Q: The target is a chalcone isomerase domain-containing protein from Marinobacter: MEGFRALAYALLVSLPSLGYSGTLVVSQDLALEYPEPELISHSSNMLILKYDDWVLSHQVVDGESMYSQVDLTGVTVEFIQSIFIPEKRSVLPNWLQVLAEERGREFGLPEGEVTSQKVGQFELLGTYSKQHRSGYLYVFDRAAIHHIVIQGTEERYQEVINHIRELTS

The starting design is a 74-residue minibinder: ELRKSLDDRELVLLSIDVLEDEEDLEIIYMESPYRYSNDEGSRGYYVVETKDGDKYNFYIYYSDGDYSYDLEEI

Structure prediction before any mutation:
Amino acid sequence: MEGFRALAYALLVSLPSLGYSGTLVVSQDLALEYPEPELISHSSNMLILKYDDWVLSHQVVDGESMYSQVDLTGVTVEFIQSIFIPEKRSVLPNWLQVLAEERGREFGLPEGEVTSQKVGQFELLGTYSKQHRSGYLYVFDRAAIHHIVIQGTEERYQEVINHIRELTS
Amino acid sequence: ELRKSLDDRELVLLSIDVLEDEEDLEIIYMESPYRYSNDEGSRGYYVVETKDGDKYNFYIYYSDGDYSYDLEEI
Repeated sequence: MEGFRALAYALLVSLPSLGYSGTLVVSQDLALEYPEPELISHSSNMLILKYDDWVLSHQVVDGESMYSQVDLTGVTVEFIQSIFIPEKRSVLPNWLQVLAEERGREFGLPEGEVTSQKVGQFELLGTYSKQHRSGYLYVFDRAAIHHIVIQGTEERYQEVINHIRELTS
Repeated sequence: ELRKSLDDRELVLLSIDVLEDEEDLEIIYMESPYRYSNDEGSRGYYVVETKDGDKYNFYIYYSDGDYSYDLEEI
């Protein structure tokens, strides 16, 4: 899973952008369309696009390192789903339930509404926090879990969701 | 709320704010060779490029609401 993350970022970042909105190919299955940013920050596992009044970031989730001192390998999808879907939380061990509740509060849950939909065949879960003025998204494709954070308005959060699309082979 | 360490995204955003506020630099590009966090703090090393085309090595340490940094022109 992780072996292709650095290669995918290198390919996306190294492609020339000739002026206007670009397409960020985040995996073999998914793309995100984005306007030209004022600042680009990248590393092997994270891309941050900064605009005048909002920030868009993308990271591939690694269950081993997602939380300090906690290894979620093997249960990462279930844990993330449980942050947004209380019914999935109650079947987890108690310590994971506590962690999921804590992460949910950091995302503004339960006050925020849960976004649950499909991007093509792939699940998307997220919510917008008015308190943090940020949207938090997870998209689950075949090879990876994508974490997308939008620091900005709720309208920006919705626009980003509408610009994530399945790549057809 | 004051946290002992920051996640990677937060450290990048803090670094941008520091470069802009403390050094009056307008950053257009950052590359992060490495970042490291534990329960005591967060460290970052970035190669940054300004709108004027200048390049810097930027080093930052964050712990518990405080930070220190070093900036070195390339």

How does it sit?

A: Every structure and effect here is predicted; none is measured. The binder's first strand pairs with the edge of a target sheet, making backbone hydrogen bonds to Ile40 and His42. Its first helix lies across that sheet, with Asp8, Arg9, Val12, Leu13 and Ile16 covering a largely hydrophobic patch: target Leu39, Met46, Ile48, Val55 and Val149.

Q: Is I16M a gain or a loss for binding?

A: A predicted loss. Methionine keeps the helix's contacts with target Leu39 and Lys50 and adds Ile48, so lost contact isn't the explanation. Its flexibility may cost more than it gains. Ile16 stays.

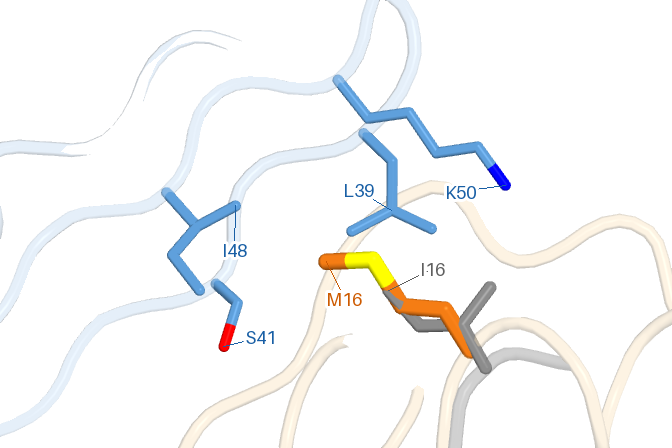
I16M near target Leu39, Ile48 and Lys50, with the old side chain gray, the new one orange and target residues blue. In every panel, a dashed line is a polar contact in that particular model; the description keeps to bonds found in a majority of the models.

Q: True or false: I16V/Y29R weakens binding.

A: True, as modelled. Valine retains the contacts at 16, but on the strand, arginine loses Tyr29's packing and hydrogen bond with target His42. That may be the cost, though neither mutation is isolated.

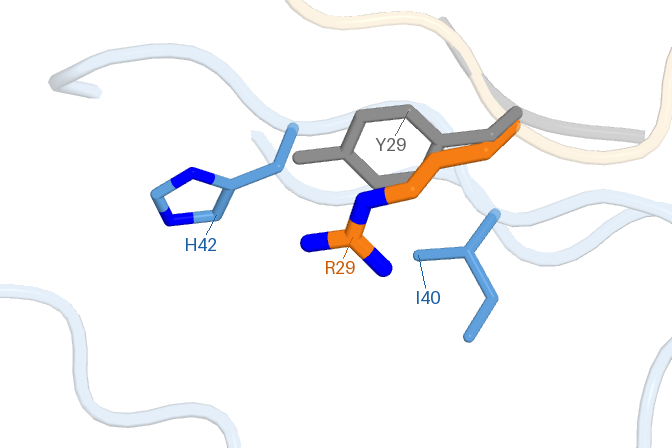
Y29R beside target Ile40 and His42.

Q: What does D8V/R9K/Y29D do to affinity?

A: It sharply lowers predicted affinity, leaving no reliable placement. Binder Arg9 had lain against target Ile48, Ser57 and Val149 and hydrogen-bonded to Gln151. Shorter lysine may not manage both jobs, but the other mutations could contribute.

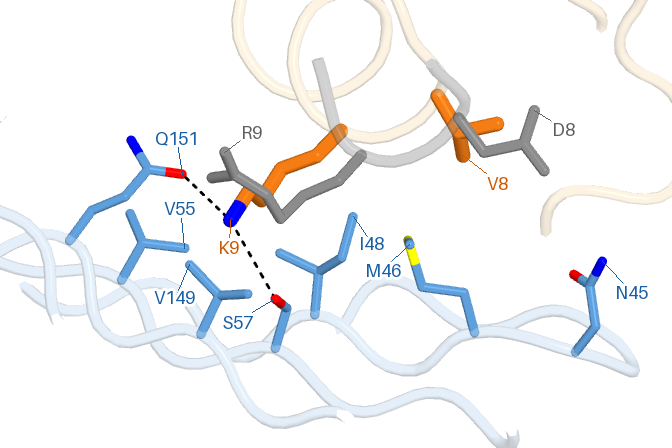
R9K and D8V near target Met46, Ile48 and Gln151.

Q: Does R35K impair binding?

A: No, predicted binding is essentially intact. Arg35, on the second strand, hydrogen-bonds to target Ser43 and Asn45, while lysine only grazes Ser43. Those bonds seem dispensable, but with nothing gained, arginine stays.

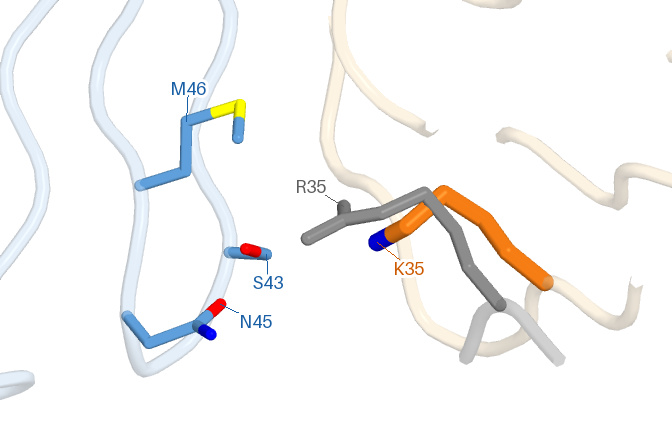
R35K beside target Ser43 and Asn45.

Q: Characterise the outcome of D39N.

A: Much the same computed binding. This binder loop residue only brushes target Gln69, and asparagine loses that touch. Binder Glu31 also slips off target His42, at little apparent cost. The mutation isn't kept.

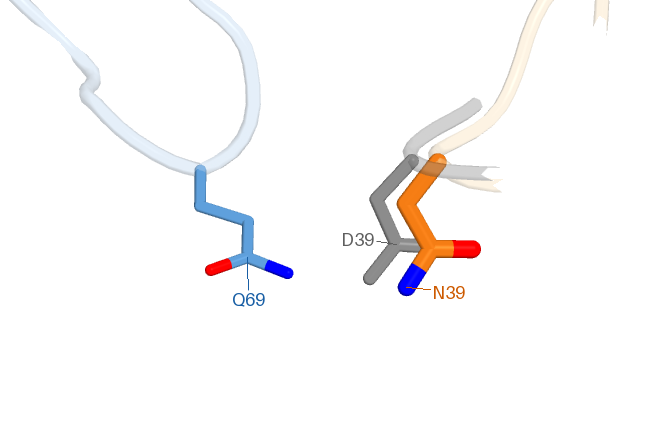
D39N near target Gln69.

Q: With V12A/I28E/Y29N, is the binder less sticky?

A: No, it is predicted to be about as sticky. Packing thins at 12 and 29, and Arg9 leaves target Ile48, while Glu28 preserves the backbone bond to target Ile40. New links, from binder Glu20 to target Lys50 and binder Lys51 to target Glu38, may compensate. The starting design stands.

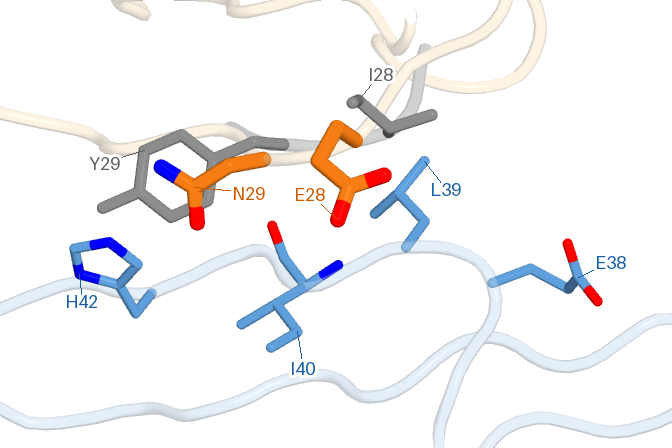
Y29N and I28E along target Glu38, Leu39, Ile40 and His42.

Q: Is M30I a gain or a loss?

A: A loss, by prediction. Isoleucine maintains the strand pairing and the packing against target Ser41, even adding a backbone hydrogen bond there. The contacts don't explain the decline.

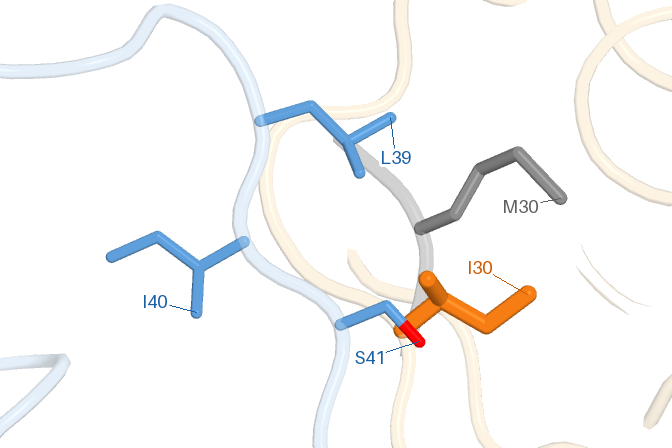
M30I beside target Leu39, Ile40 and Ser41.

Q: True or false: R9M/M30N/R35W makes a weaker binder.

A: True, far weaker in the model, with no trustworthy pose. Methionine cannot reproduce Arg9's hydrogen bond to target Gln151, Met30's packing partner Ser41 faces a shorter side chain, and tryptophan replaces another hydrogen-bonding arginine. The blame can't be divided.

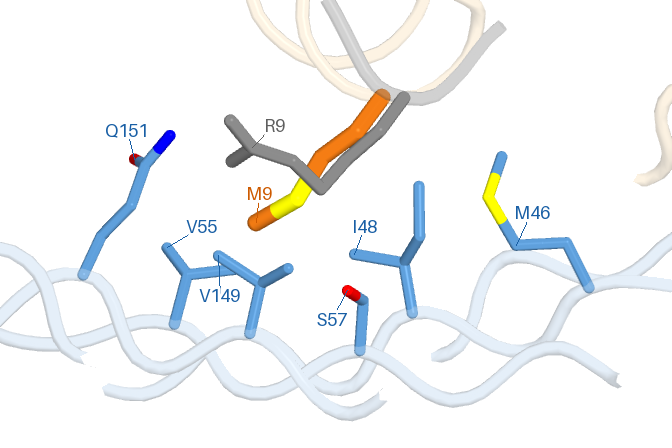
R9M among target Ile48, Ser57, Val149 and Gln151.

Q: What does D8E/M30Q/S32T do to affinity?

A: It raises predicted affinity. Glu8 still meets target Met46 and, being longer, hydrogen-bonds to Ser43. Gln30 adds a hydrogen bond to target Ser41, and Thr32 rests against Ser43. Strand pairing holds, though binder Arg35 loses its bonds. Together they seem to suit these serines, and this becomes the working design.

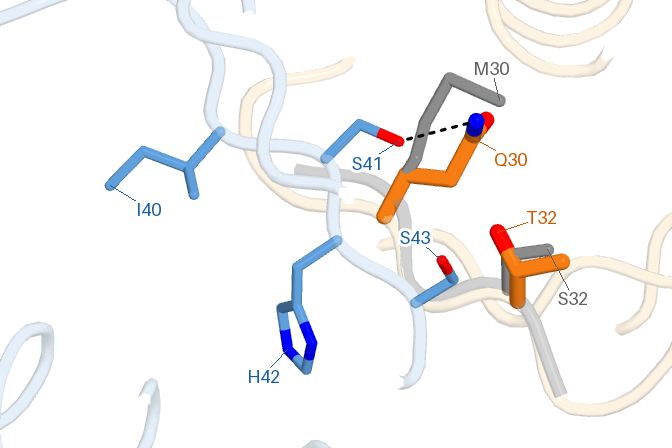
M30Q and S32T along target Ser41, His42 and Ser43.

Q: Does V12I/L13F/E31Q impair binding?

A: Yes, severely, the prediction says. The binder shifts, and these positions lose their respective target partners, Ile48, Val55 and His42. Gln30's bond to target Ser41 goes too. Larger side chains under the helix may prop it off the sheet.

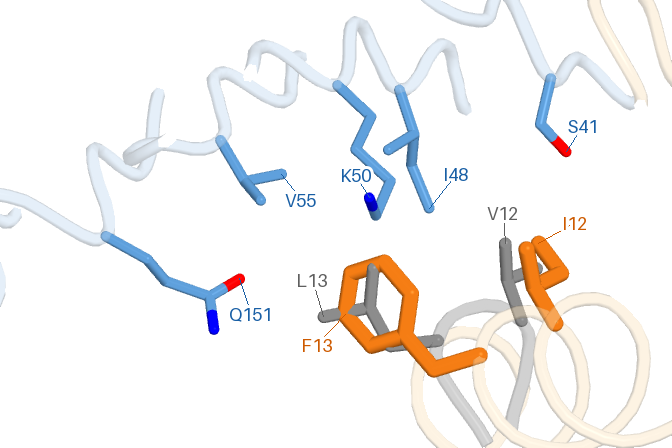
L13F and V12I near target Ile48, Lys50 and Val55.

Q: Characterise the outcome of V12A alone.

A: Improved binding, as computed. Valine leans on target Ile48, whereas alanine only skims it and Ser41. Less bulk may let the helix settle better, a benefit perhaps masked in the earlier combination. Ala12 joins the working design.

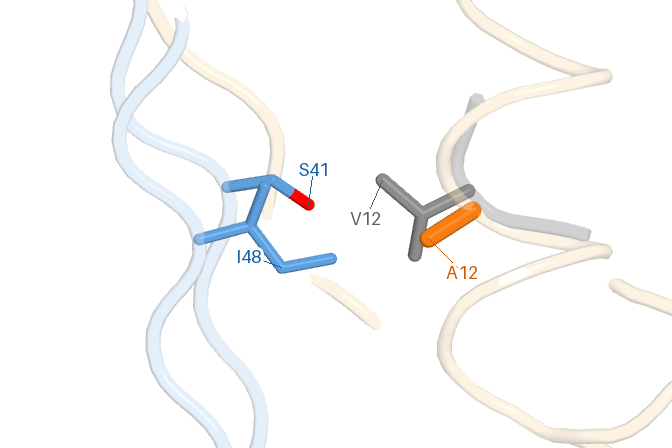
V12A facing target Ser41 and Ile48.

Q: Does K4A/Q30L/D54K make it less sticky?

A: Yes, less sticky in the model. Binder positions 4 and 54 have no lasting target contact either way. Leu30 adds packing with target Leu39 but cannot make glutamine's hydrogen bond to Ser41, the likeliest cost.

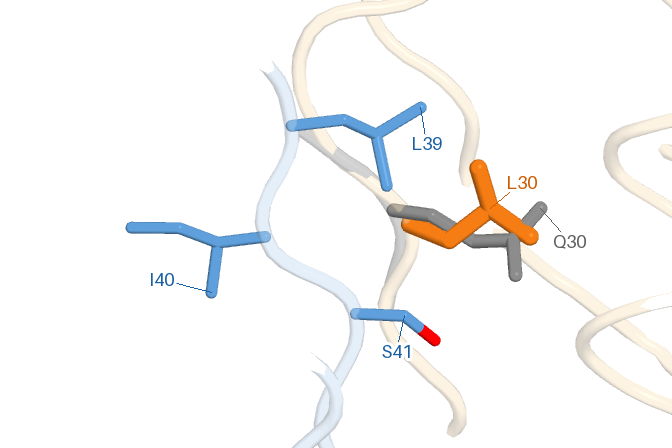
Q30L beside target Leu39, Ile40 and Ser41.

Q: Gain or loss for L13K/E20Q/Y29A?

A: A large predicted loss. The binder sits differently, giving up Leu13's contact with target Val55, Tyr29's with Ile40 and Glu20's faint one with Lys50. A charge facing the hydrophobic patch is a plausible cause, though not an isolated one.

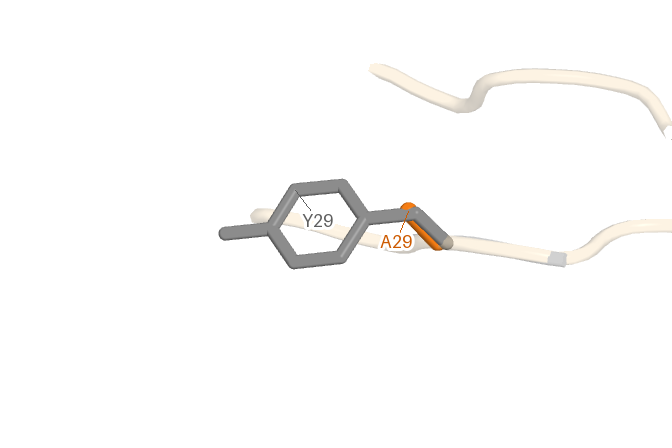
Y29A, with the old binder laid onto the new pose and no target residue close enough to draw.

Q: True or false: E8N/A12G/Q30N weakens binding.

A: True, and greatly, as predicted. The pose changes and all three positions disengage. The asparagines may be too short to reach target Ser43 and Ser41, and glycine tends to destabilise helices.

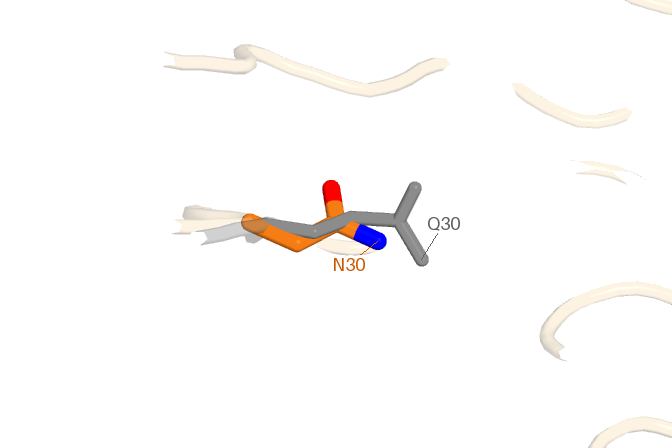
Q30N, with the old binder overlaid on the new pose and no target residue near enough to show.

Q: What does L13T do to affinity?

A: Computed affinity falls steeply. Leucine's contact with target Val55 disappears, and threonine finds no replacement. Shorter, polar and branched near the backbone, it probably suits neither the patch nor the helix.

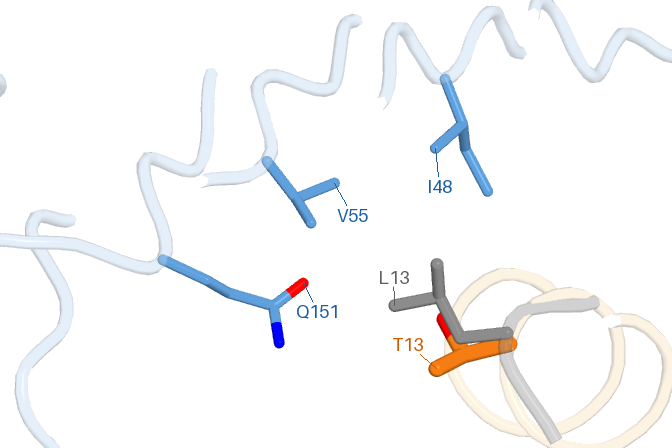
L13T facing target Ile48, Val55 and Gln151.

Q: Does E8M/L13I impair binding?

A: Yes, badly, by prediction. Met8 still touches target Met46 but loses the Ser43 hydrogen bond, and Ile13 only grazes target Val55, Ile48 and Gln151. Leucine's shape may matter as well as its greasiness, though either mutation could be responsible.

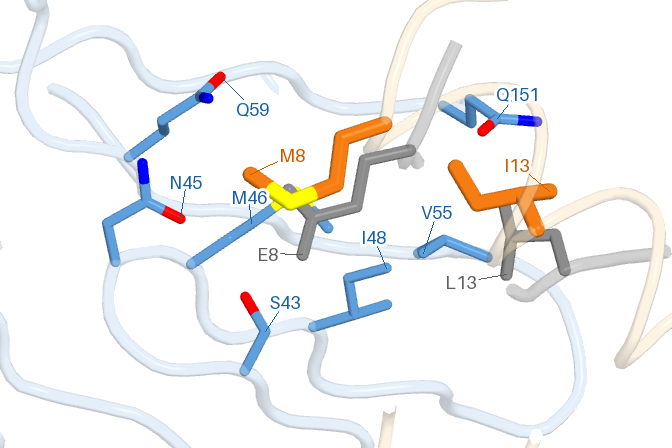
E8M and L13I near target Ser43, Met46, Ile48 and Val55.

Q: Characterise the outcome of E8Q/E20D.

A: Impaired binding in the model. Gln8 hydrogen-bonds to target Ser43 and Asn45 but leaves Met46, while shorter Asp20 loses glutamate's slight contact with target Lys50. The added bond apparently doesn't repay the losses, so both glutamates stay.

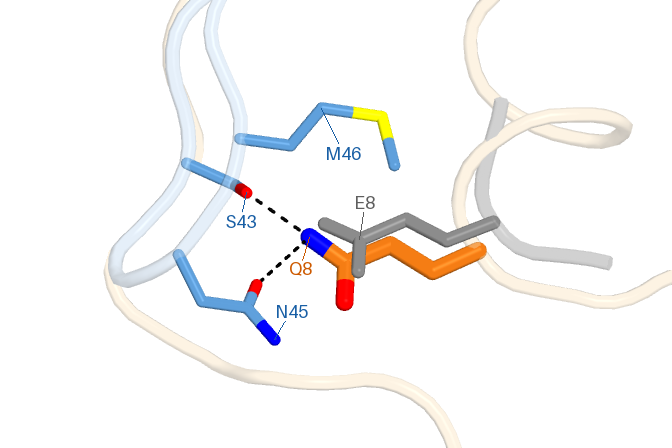
E8Q beside target Ser43, Asn45 and Met46.

Q: With L2I/Y29D, is the binder less sticky?

A: No, it is predicted to be stickier, and both mutations are kept. Position 2 has no stable target contact before or after. Asp29 trades tyrosine's packing against target Ile40 for a hydrogen bond to His42, probably the source of the gain. This suggests Y29D was not what sank D8V/R9K/Y29D, although the background differs.

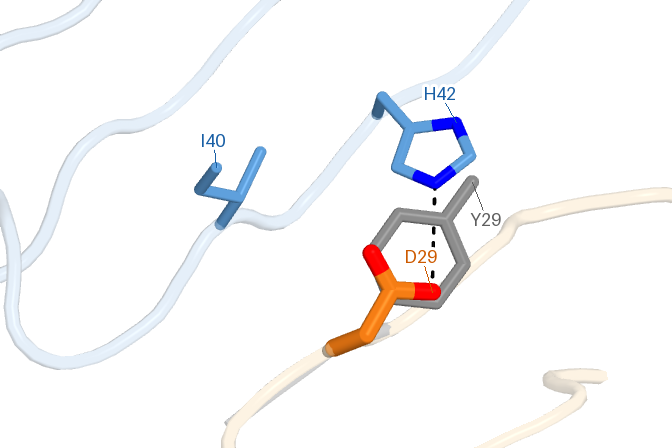
Y29D beside target Ile40 and His42.

Q: Which design comes out best?

A: That last one, carrying L2I/D8E/V12A/Y29D/M30Q/S32T. It has a confidently modelled interface and far better predicted binding than the start: EIRKSLDERELALLSIDVLEDEEDLEIIDQETPYRYSNDEGSRGYYVVETKDGDKYNFYIYYSDGDYSYDLEEI

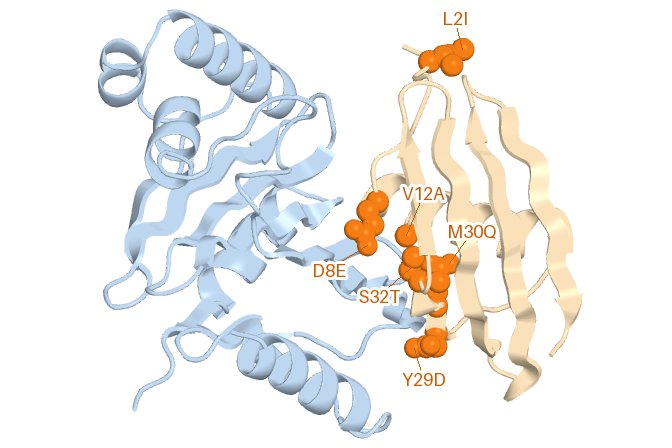
The final complex, with the target pale blue, the binder pale orange and side chains that differ from the start as orange spheres.

Q: What does this target want from a binder?

A: The predictions favor a strand paired, through binder positions 28, 30 and 32, with the backbone of target Ile40 and His42. Nearby they favor side chains matched to the polar edge: Asp29 for target His42, Gln30 for Ser41, and Thr32 and Glu8 for Ser43, with Glu8 also meeting Met46. These gains come in combinations, so individual credit is uncertain.

On the helix, they favor Arg9 stretching across the hydrophobic patch to target Gln151, a small alanine at 12, leucine at 13 near target Ile48 and Val55, and isoleucine at 16 against target Leu39 and Lys50. Binder positions 35 and 39 appear to matter little.

They argue against threonine at 13, methionine at 16 and isoleucine at 30. Less directly, they discourage replacing Arg9, any other tested substitute for Leu13, isoleucine or glycine at 12, and leucine or asparagine at 30. Extra contacts alone do not reliably improve predicted binding.